A phenylalanine stands out near the N-terminus of the target, the UPF0235 protein H7X92_02315 from Hyphomicrobiales. It belongs to an extended loop that, with a nearby strand and the C-terminal helix, makes up most of the site addressed by this 64-residue minibinder.

Target sequence: MFTLRKTPYQRAENGVVLFVRLTPKSSRDQVESVGGADDQFWVNARVRAVPENGKANEALCALVAEWIGSPPSTISLQAGGKSRAKQVLIAGDANKFAARLDERIAMLNDKNY

Starting binder: SKILLIMIRLYFPESDEKGMLRAAEFYAELGKKLGFKADIMYTDEKIDGKPHYELIVALKKRLQ

Predicted structure:
């Protein structure tokens, strides 16, 4: 019997929206794990950048671009400006990026075993 | 060391959810018998106003 977890993203017309919980002012830039509860799931990420003046948001977008292997110009913040709960758009072919996210997330899920 | 990753994506109409879950669990259990670590995720979205359901089986095995 397996515990099912919802993917921490949703397809949109112009790409995929990734749900992120961001910890700014950290010791590293890293996508760490999947978290969530109550049918709301996200990736946990941390960045070195401070939260002020949008710097953490900029660092998050750069981190996601590197993590998914997409040009930074395709990554933008859709929601969560000052909140730790972020919605990040990965612009492009939604099915392509959903499949790639599935692979990246699977590599994070070692804690399930 | 390298990791072999196998992804199995099952797309199903809304009325066949239980059948697809049994299929996903079958593939995950088979993978475990073959030495893979197994995880199952699902999507539950609306695309163009219609429900879109997928089950995603991830099988991982470390190659020596």
């Amino acid at each position: 019997m397996f515990t099912l977890r919802k993917t921490p993203y949703q397809r949109a017309e112009n790409g995929v929206v990734l749900f992120v919980r961001l910890t700014p002012k950290s010791s590293r830039d890293q996508v760490e794990s999947v978290g969530g509860a109550d049918d709301q799931f996200w990736v946990n990420a941390r960045v070195r950048a401070v939260p002020e003046n949008g710097k953490a948001n900029e660092a998050l977008c750069a981190l996601v671009a590197e993590w998914i292997g997409s040009p930074p110009s395709t990554i933008s913040l859709q929601a969560g400006g000052k909140s730790r709960a972020k919605q990040v758009l990965i612009a492009g072919d939604a099915n392509k990026f959903a499949a790639r996210l599935d692979e990246r997330i699977a590599m994070l899920n070692d804690k399930n075993y | 060391s390298k990791i072999l990753l196998i992804m199995i994506r099952l797309y199903f109409p809304e009325s066949d959810e239980k059948g697809m879950l049994r299929a996903a669990e079958f593939y995950a259990e088979l993978g475990k018998k073959l030495g893979f670590k197994a995880d199952i995720m699902y999507t539950d979205e609306k695309i163009d106003g219609k429900p879109h359901y997928e089950l995603i089986v991830a099988l991982k095995k470390r190659l020596q």

Every structure and every effect on binding described here was computed, so each is a plausible estimate rather than a measurement.

At the start, the binder's first helix lay against target Phe2 and Leu4, its second strand ran alongside the same loop, and its first and third strands met the target's helix. Each round mutated the baseline, the best binder up to that point.

## Round 1: Tyr42

With glutamine in place of Tyr42, the binder's predicted affinity moved downward. On the second strand, tyrosine had rested against target Leu4, Arg5 and Lys6 while its backbone hydrogen-bonded to Arg5 and Thr7. Glutamine kept the backbone bonds but packed only against Leu4. A new salt bridge from binder Asp44 to target Lys6 apparently could not make up for the ring's broad surface, and tyrosine stayed.

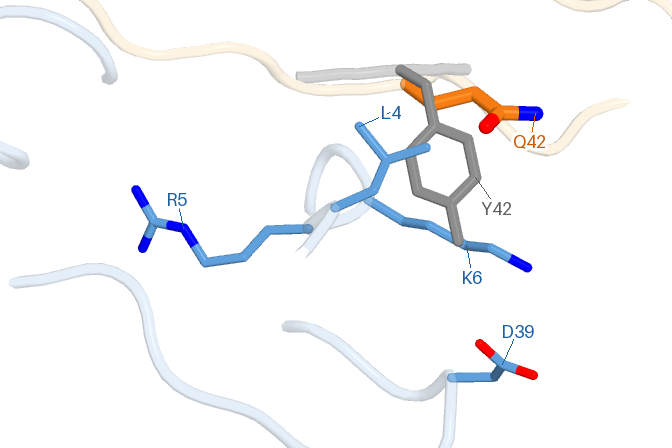
Glutamine (orange) in place of Tyr42 (gray), with target Leu4, Arg5, Lys6 and Asp39 in blue. These views use one predicted model apiece and draw its polar contacts as dashes; the text goes by what most predictions agree on, which may be fewer bonds.

## Round 2: Leu5

The complex with valine in place of Leu5 was predicted to be far looser than the baseline. Leucine had reached from the first strand to Glu103 on the target's helix, whereas valine only grazed Met107. Binder Ile47 also lost touch with target Arg11. The shorter, β-branched side chain may have fitted the helix poorly, and it was dropped.

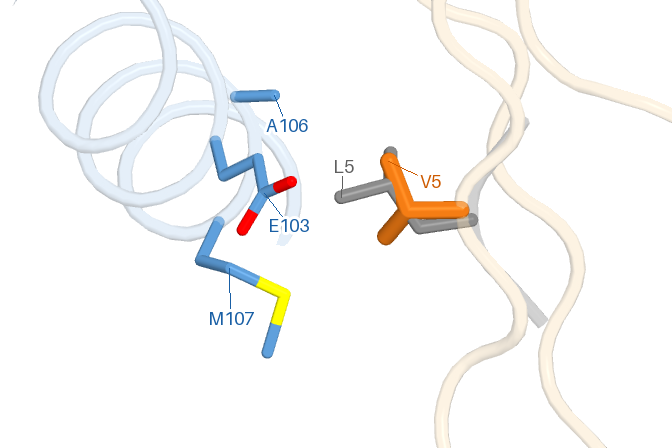
Valine in place of Leu5, with target Glu103, Ala106 and Met107.

## Round 3: Leu21

With glutamate in place of Leu21, computed affinity increased over the baseline. Leucine, on the first helix, had touched target Leu4, but glutamate found no lasting partner. Elsewhere, target Phe2 gained binder Ala24 while losing Glu29 and Lys32. Binder Asp39 met target Asn109, and binder Thr43 hydrogen-bonded to target Thr7. The benefit may therefore have come from a resettling of the interface. Glu21 was carried forward.

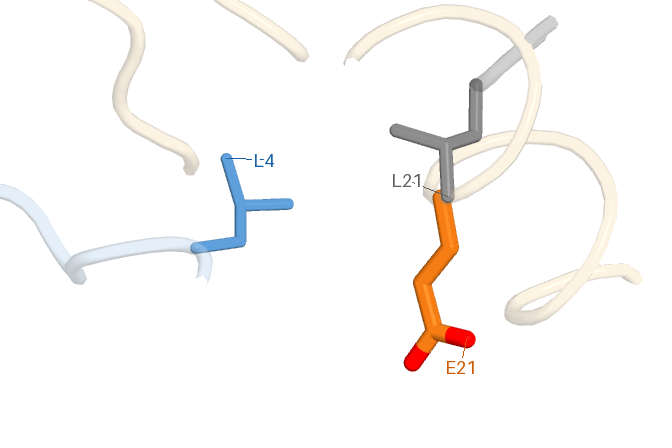
Glutamate in place of Leu21, with target Leu4.

## Round 4: Met41 and Arg62

When histidine was put in place of Met41 and isoleucine in place of Arg62, predicted binding declined. On the second strand, methionine had spanned target Thr7 and Ile105; the more polar histidine touched Arg5 and Thr7 but missed Ile105. On the third strand, isoleucine lost arginine's contact with target Tyr113. Either mutation could have been responsible, and neither was kept.

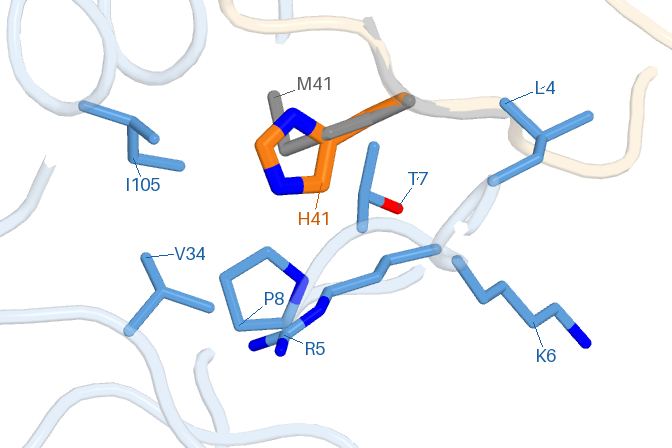
Histidine in place of Met41, with target residues including Arg5, Thr7 and Ile105.

## Round 5: Glu54

Threonine in place of Glu54 left the modelled interface about as strong as before. This third-strand position lost its salt bridge to target Arg11, but also shed a negative charge close to target Asp102. The attraction may have been modest, or offset by that repulsion. The baseline kept glutamate.

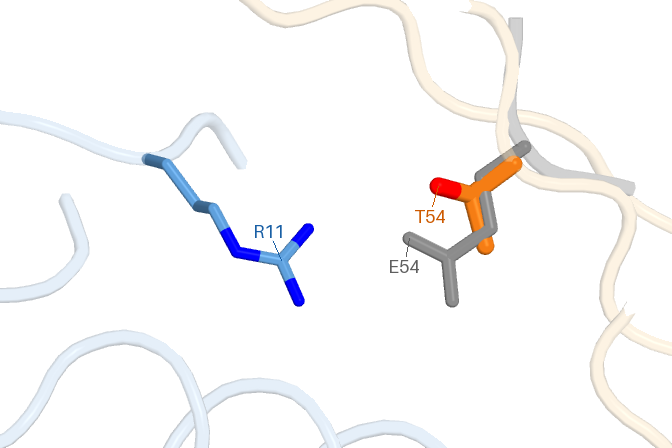
Threonine in place of Glu54, with target Arg11.

## Round 6: Leu5

Tryptophan in place of Leu5 was predicted to be affinity-reducing. In this baseline leucine only brushed target Glu103 and Ala106, while tryptophan leaned against Glu103. Closer contact alone was evidently no advantage. The bulky ring may have suited the space less well, although the contacts showed no clear cause. Leucine remained.

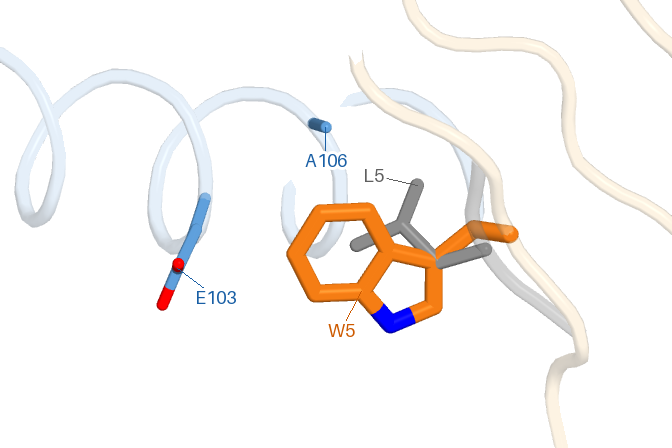
Tryptophan in place of Leu5, with target Glu103 and Ala106.

## Round 7: Ile3

With methionine in place of Ile3, predicted affinity hardly moved. Isoleucine, early in the first strand, had touched target Met107 and Asp110, and methionine retained only Met107. That hydrophobic contact seemed sufficient, but the mutation was not adopted.

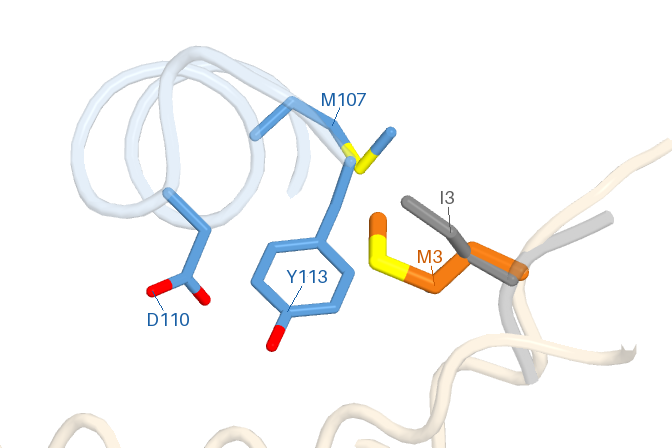
Methionine in place of Ile3, with target Met107, Asp110 and Tyr113.

## Round 8: Ile40 and Arg62

The complex bearing leucine in place of Ile40 and tryptophan in place of Arg62 was expected to be about as tight as the baseline. On the second strand, leucine kept target Phe2, lost Leu4 and gained a backbone hydrogen bond to Arg5. Binder position 62 traded target Tyr113 for Asp110. Gains and losses may have balanced, and the baseline stood.

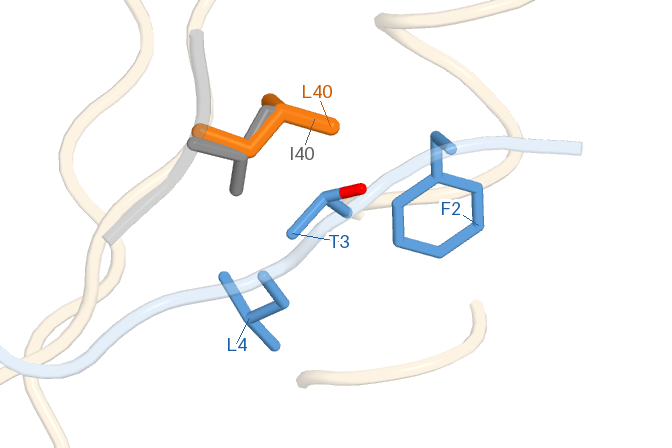
Leucine in place of Ile40, with target Phe2, Thr3 and Leu4.

## Round 9: Ile3

Computed affinity was maintained with valine in place of Ile3. Like methionine, valine held target Met107 and gave up Asp110, which also slipped away from binder Lys60. Position 3 thus appeared to accept hydrophobic side chains of several sizes. Isoleucine was retained.

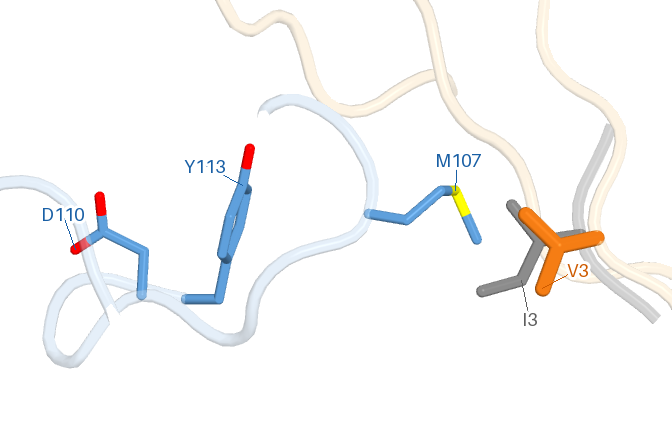
Valine in place of Ile3, with target Met107, Asp110 and Tyr113.

## Round 10: Leu5 and Tyr42

When glutamine was introduced in place of Leu5 and tryptophan in place of Tyr42, predicted binding declined sharply. The contacts did not explain why. Glutamine skimmed target Glu103 and Ala106 as leucine had, and tryptophan reproduced tyrosine's packing and backbone bonds along the target's loop. A partly buried amide or an oversized ring could have been costly, but neither was tested alone. Both were discarded.

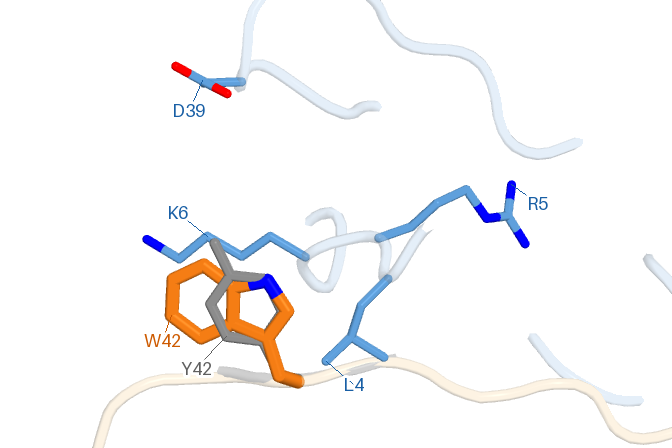
Tryptophan in place of Tyr42, with target Leu4, Arg5, Lys6 and Asp39.

## Round 11: Lys37

Isoleucine in place of Lys37 left the interface's predicted strength intact. Both side chains lay against target Tyr113 from the second strand, suggesting that lysine's hydrocarbon stem mattered more to this contact than its charge. The baseline did not change.

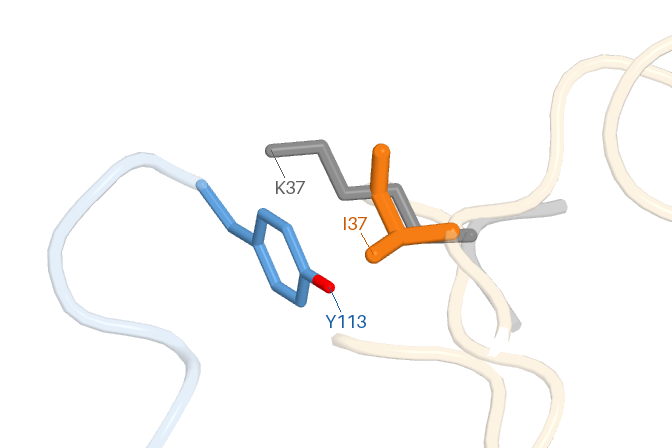
Isoleucine in place of Lys37, with target Tyr113.

## Round 12: Met41

Leucine in place of Met41 was computed to be affinity-neutral and was not kept. It touched target Arg5 and Thr7 and lost Ile105, just as histidine had. Losing Ile105 was therefore unlikely to explain round 4 by itself, leaving histidine's polarity or the accompanying mutation as possible causes.

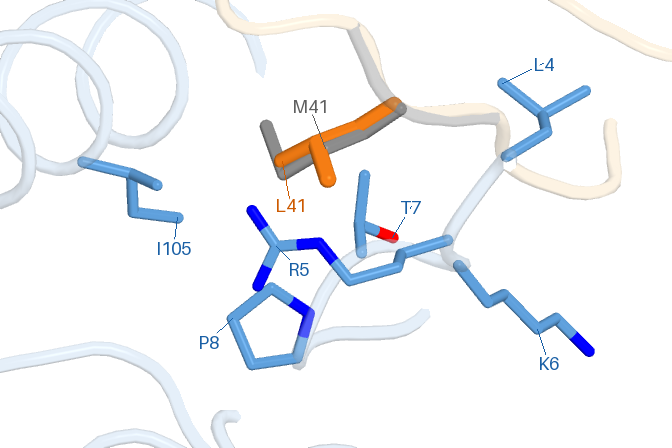
Leucine in place of Met41, with target residues including Arg5, Thr7 and Ile105.

## Round 13: Leu5 and Tyr42

With valine in place of Leu5 and glutamate in place of Tyr42, predicted affinity moved steeply downward. The binder adopted a different pose, with valine against target Ala37 and glutamate salt-bridged to target Arg21. Position 42 no longer paired with the loop's backbone. Valine alone had been very damaging on an earlier baseline, so glutamate's share was uncertain. The pair was set aside.

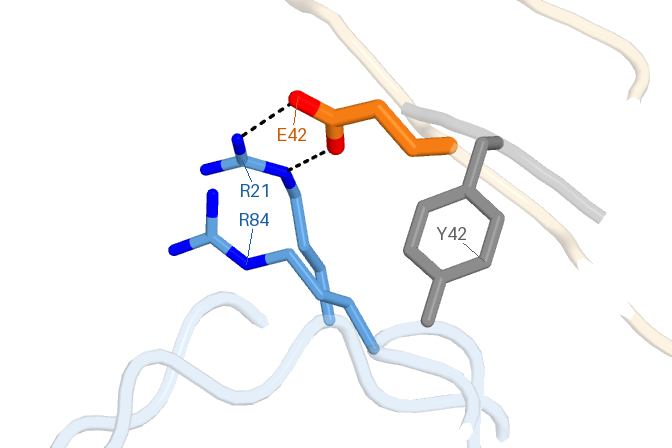
Glutamate in place of Tyr42, with the old binder laid onto the new pose and target Arg21 and Arg84 drawn.

## Round 14: Asp39

The complex with methionine in place of the binder's Asp39 was predicted to be tighter than the baseline. Aspartate, on the second strand, had hydrogen-bonded to target Asn109. Methionine instead settled against target Ile105, Ala106 and Tyr113, a largely nonpolar patch suited to a flexible hydrophobic chain. Covering it probably outweighed the lost hydrogen bond and the contacts given up by binder Lys60 and Arg62. Met39 joined Glu21 in the baseline.

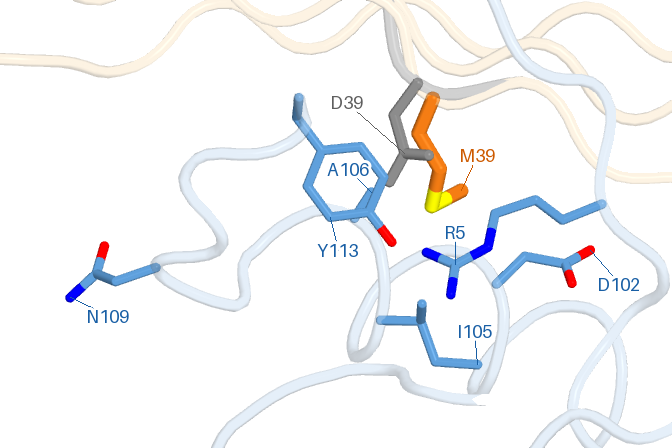
Methionine in place of Asp39, with target residues including Ile105, Ala106, Asn109 and Tyr113.

## Round 15: Glu54

Relative to the new baseline, modelled affinity was maintained with glutamine in place of Glu54. The salt bridge to target Arg11 dwindled to a glancing touch. As with threonine, removing the charge seemed to cost little, which is common where water competes for an ion pair. Glutamate stayed.

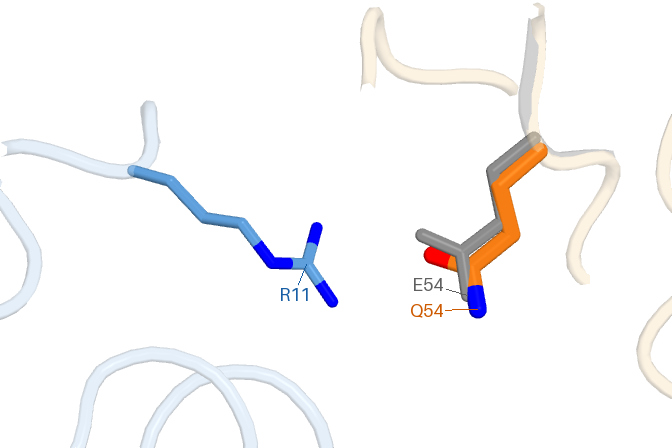
Glutamine in place of Glu54, with target Arg11.

## Round 16: Met39 and Met41

When proline went in place of Met39 and tryptophan in place of Met41, predicted binding declined. Proline kept target Tyr113 but lost Ile105 and Ala106, while tryptophan spread across target Arg5, Thr7, Ile105 and Ala106. Proline is short and lacks the backbone NH used in strand pairing, making it a plausible but unproven cause. Both methionines remained.

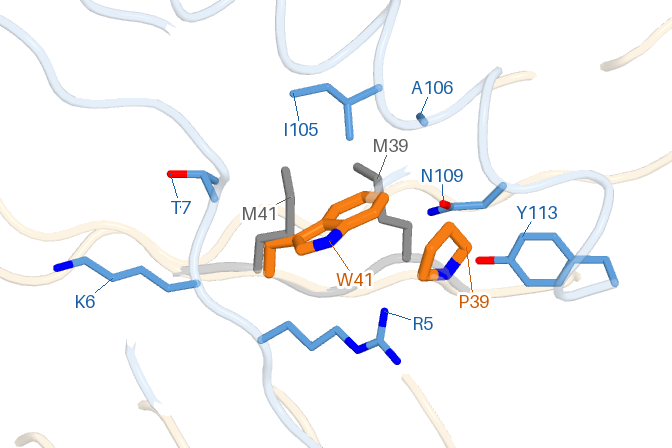
Proline in place of Met39 and tryptophan in place of Met41, with target residues including Thr7, Ile105, Ala106 and Tyr113.

## Round 17: Met7 and Glu45

Isoleucine in place of Met7, together with glutamine in place of Glu45, strengthened the modelled interface. On the first strand, isoleucine kept target Asp102 and added Glu103. On the second, glutamine gave up a salt bridge to target Arg11, still lay against that residue, and hydrogen-bonded to target Asn95. Both mutations extended contact with the target's helix, so either might have helped. They entered the baseline together.

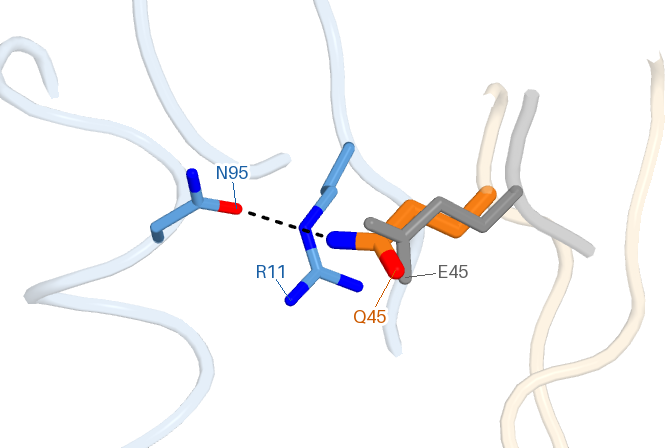
Glutamine in place of Glu45, with target Arg11 and Asn95.

## Round 18: Arg62

Lysine in place of Arg62 was predicted to be affinity-neutral. Neither side chain made a persistent contact with the target in this setting, and the positive charge was preserved, so there was probably little to change. Arginine was kept.

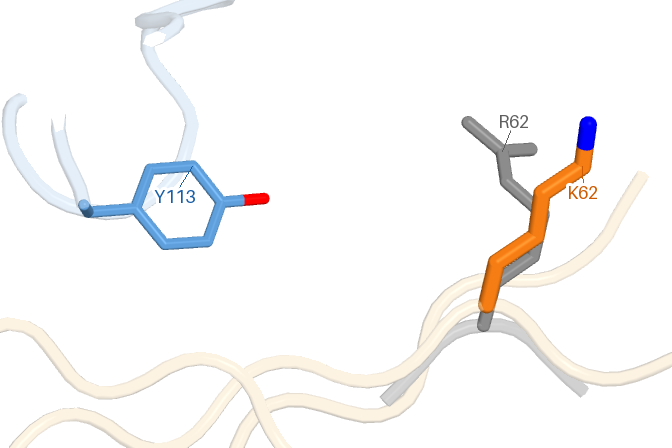
Lysine in place of Arg62, with target Tyr113.

## Round 19: Met41 and Glu54

With tryptophan in place of Met41 and glutamine in place of Glu54, computed affinity stayed about level. Tryptophan added target Lys6 and Ala106 to Thr7 and Ile105, but binder Met39 exchanged target Ile105 for Asp110, as though the two side chains competed for one patch. Glutamine again only brushed target Arg11. This tolerance of tryptophan pointed toward proline as the problem in round 16, although the baselines differed. Neither mutation was adopted.

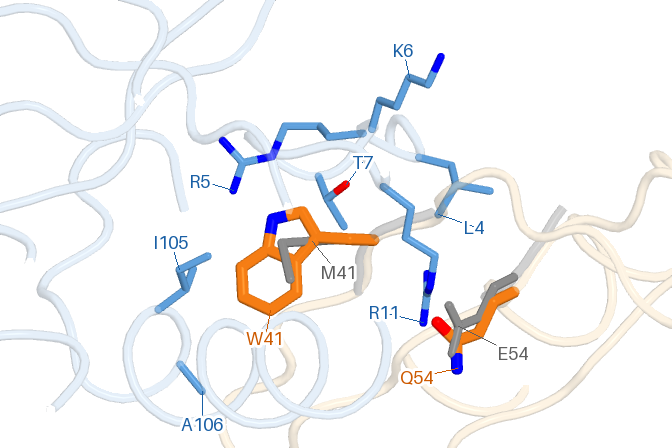
Tryptophan in place of Met41 and glutamine in place of Glu54, with target residues including Lys6, Thr7, Arg11, Ile105 and Ala106.

## The resulting binder

The best design overall came from round 17: SKILLIIIRLYFPESDEKGMERAAEFYAELGKKLGFKAMIMYTDQKIDGKPHYELIVALKKRLQ

It carried glutamate in place of Leu21, methionine in place of Asp39, isoleucine in place of Met7 and glutamine in place of Glu45. It was predicted to bind far better than the starting binder, and its interface was modelled with confidence.

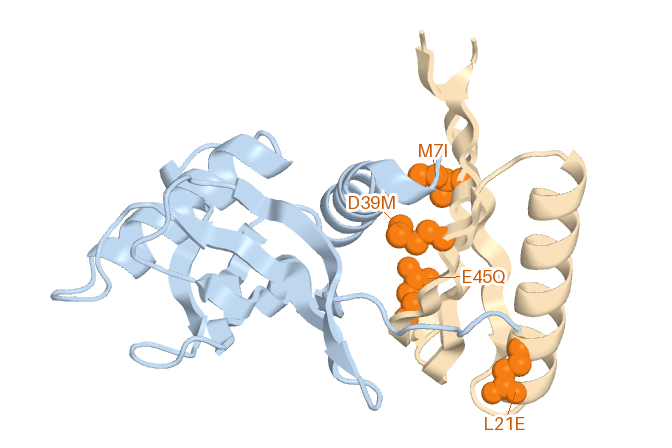
The whole final complex, with the target pale blue, the binder pale orange and the side chains that differ from the start as orange spheres.

The predictions favored a binder whose second strand paired with the target's loop at Arg5 and Thr7. Tyrosine at binder position 42 supplied those backbone bonds and a ring against target Leu4, Arg5 and Lys6, while binder Ala24, Glu25, Ala28 and Ile40 gathered around target Phe2.

Against the target's helix, they favored leucine at binder position 5 and a flexible hydrophobic residue, methionine, at 39 to cover target Ile105 and Ala106. Binder Ile7 and Gln45 were favored as a pair, and binder Arg9 offered a positive charge to target Asp102, though it was never varied. Glutamate was preferred to leucine at binder position 21 despite making no lasting contact. Binder positions 3 and 41 tolerated other hydrophobic side chains, and charge appeared dispensable at 37 and 54.

The predictions argued against valine or tryptophan at position 5, against giving up Tyr42 and, less directly, against proline at 39.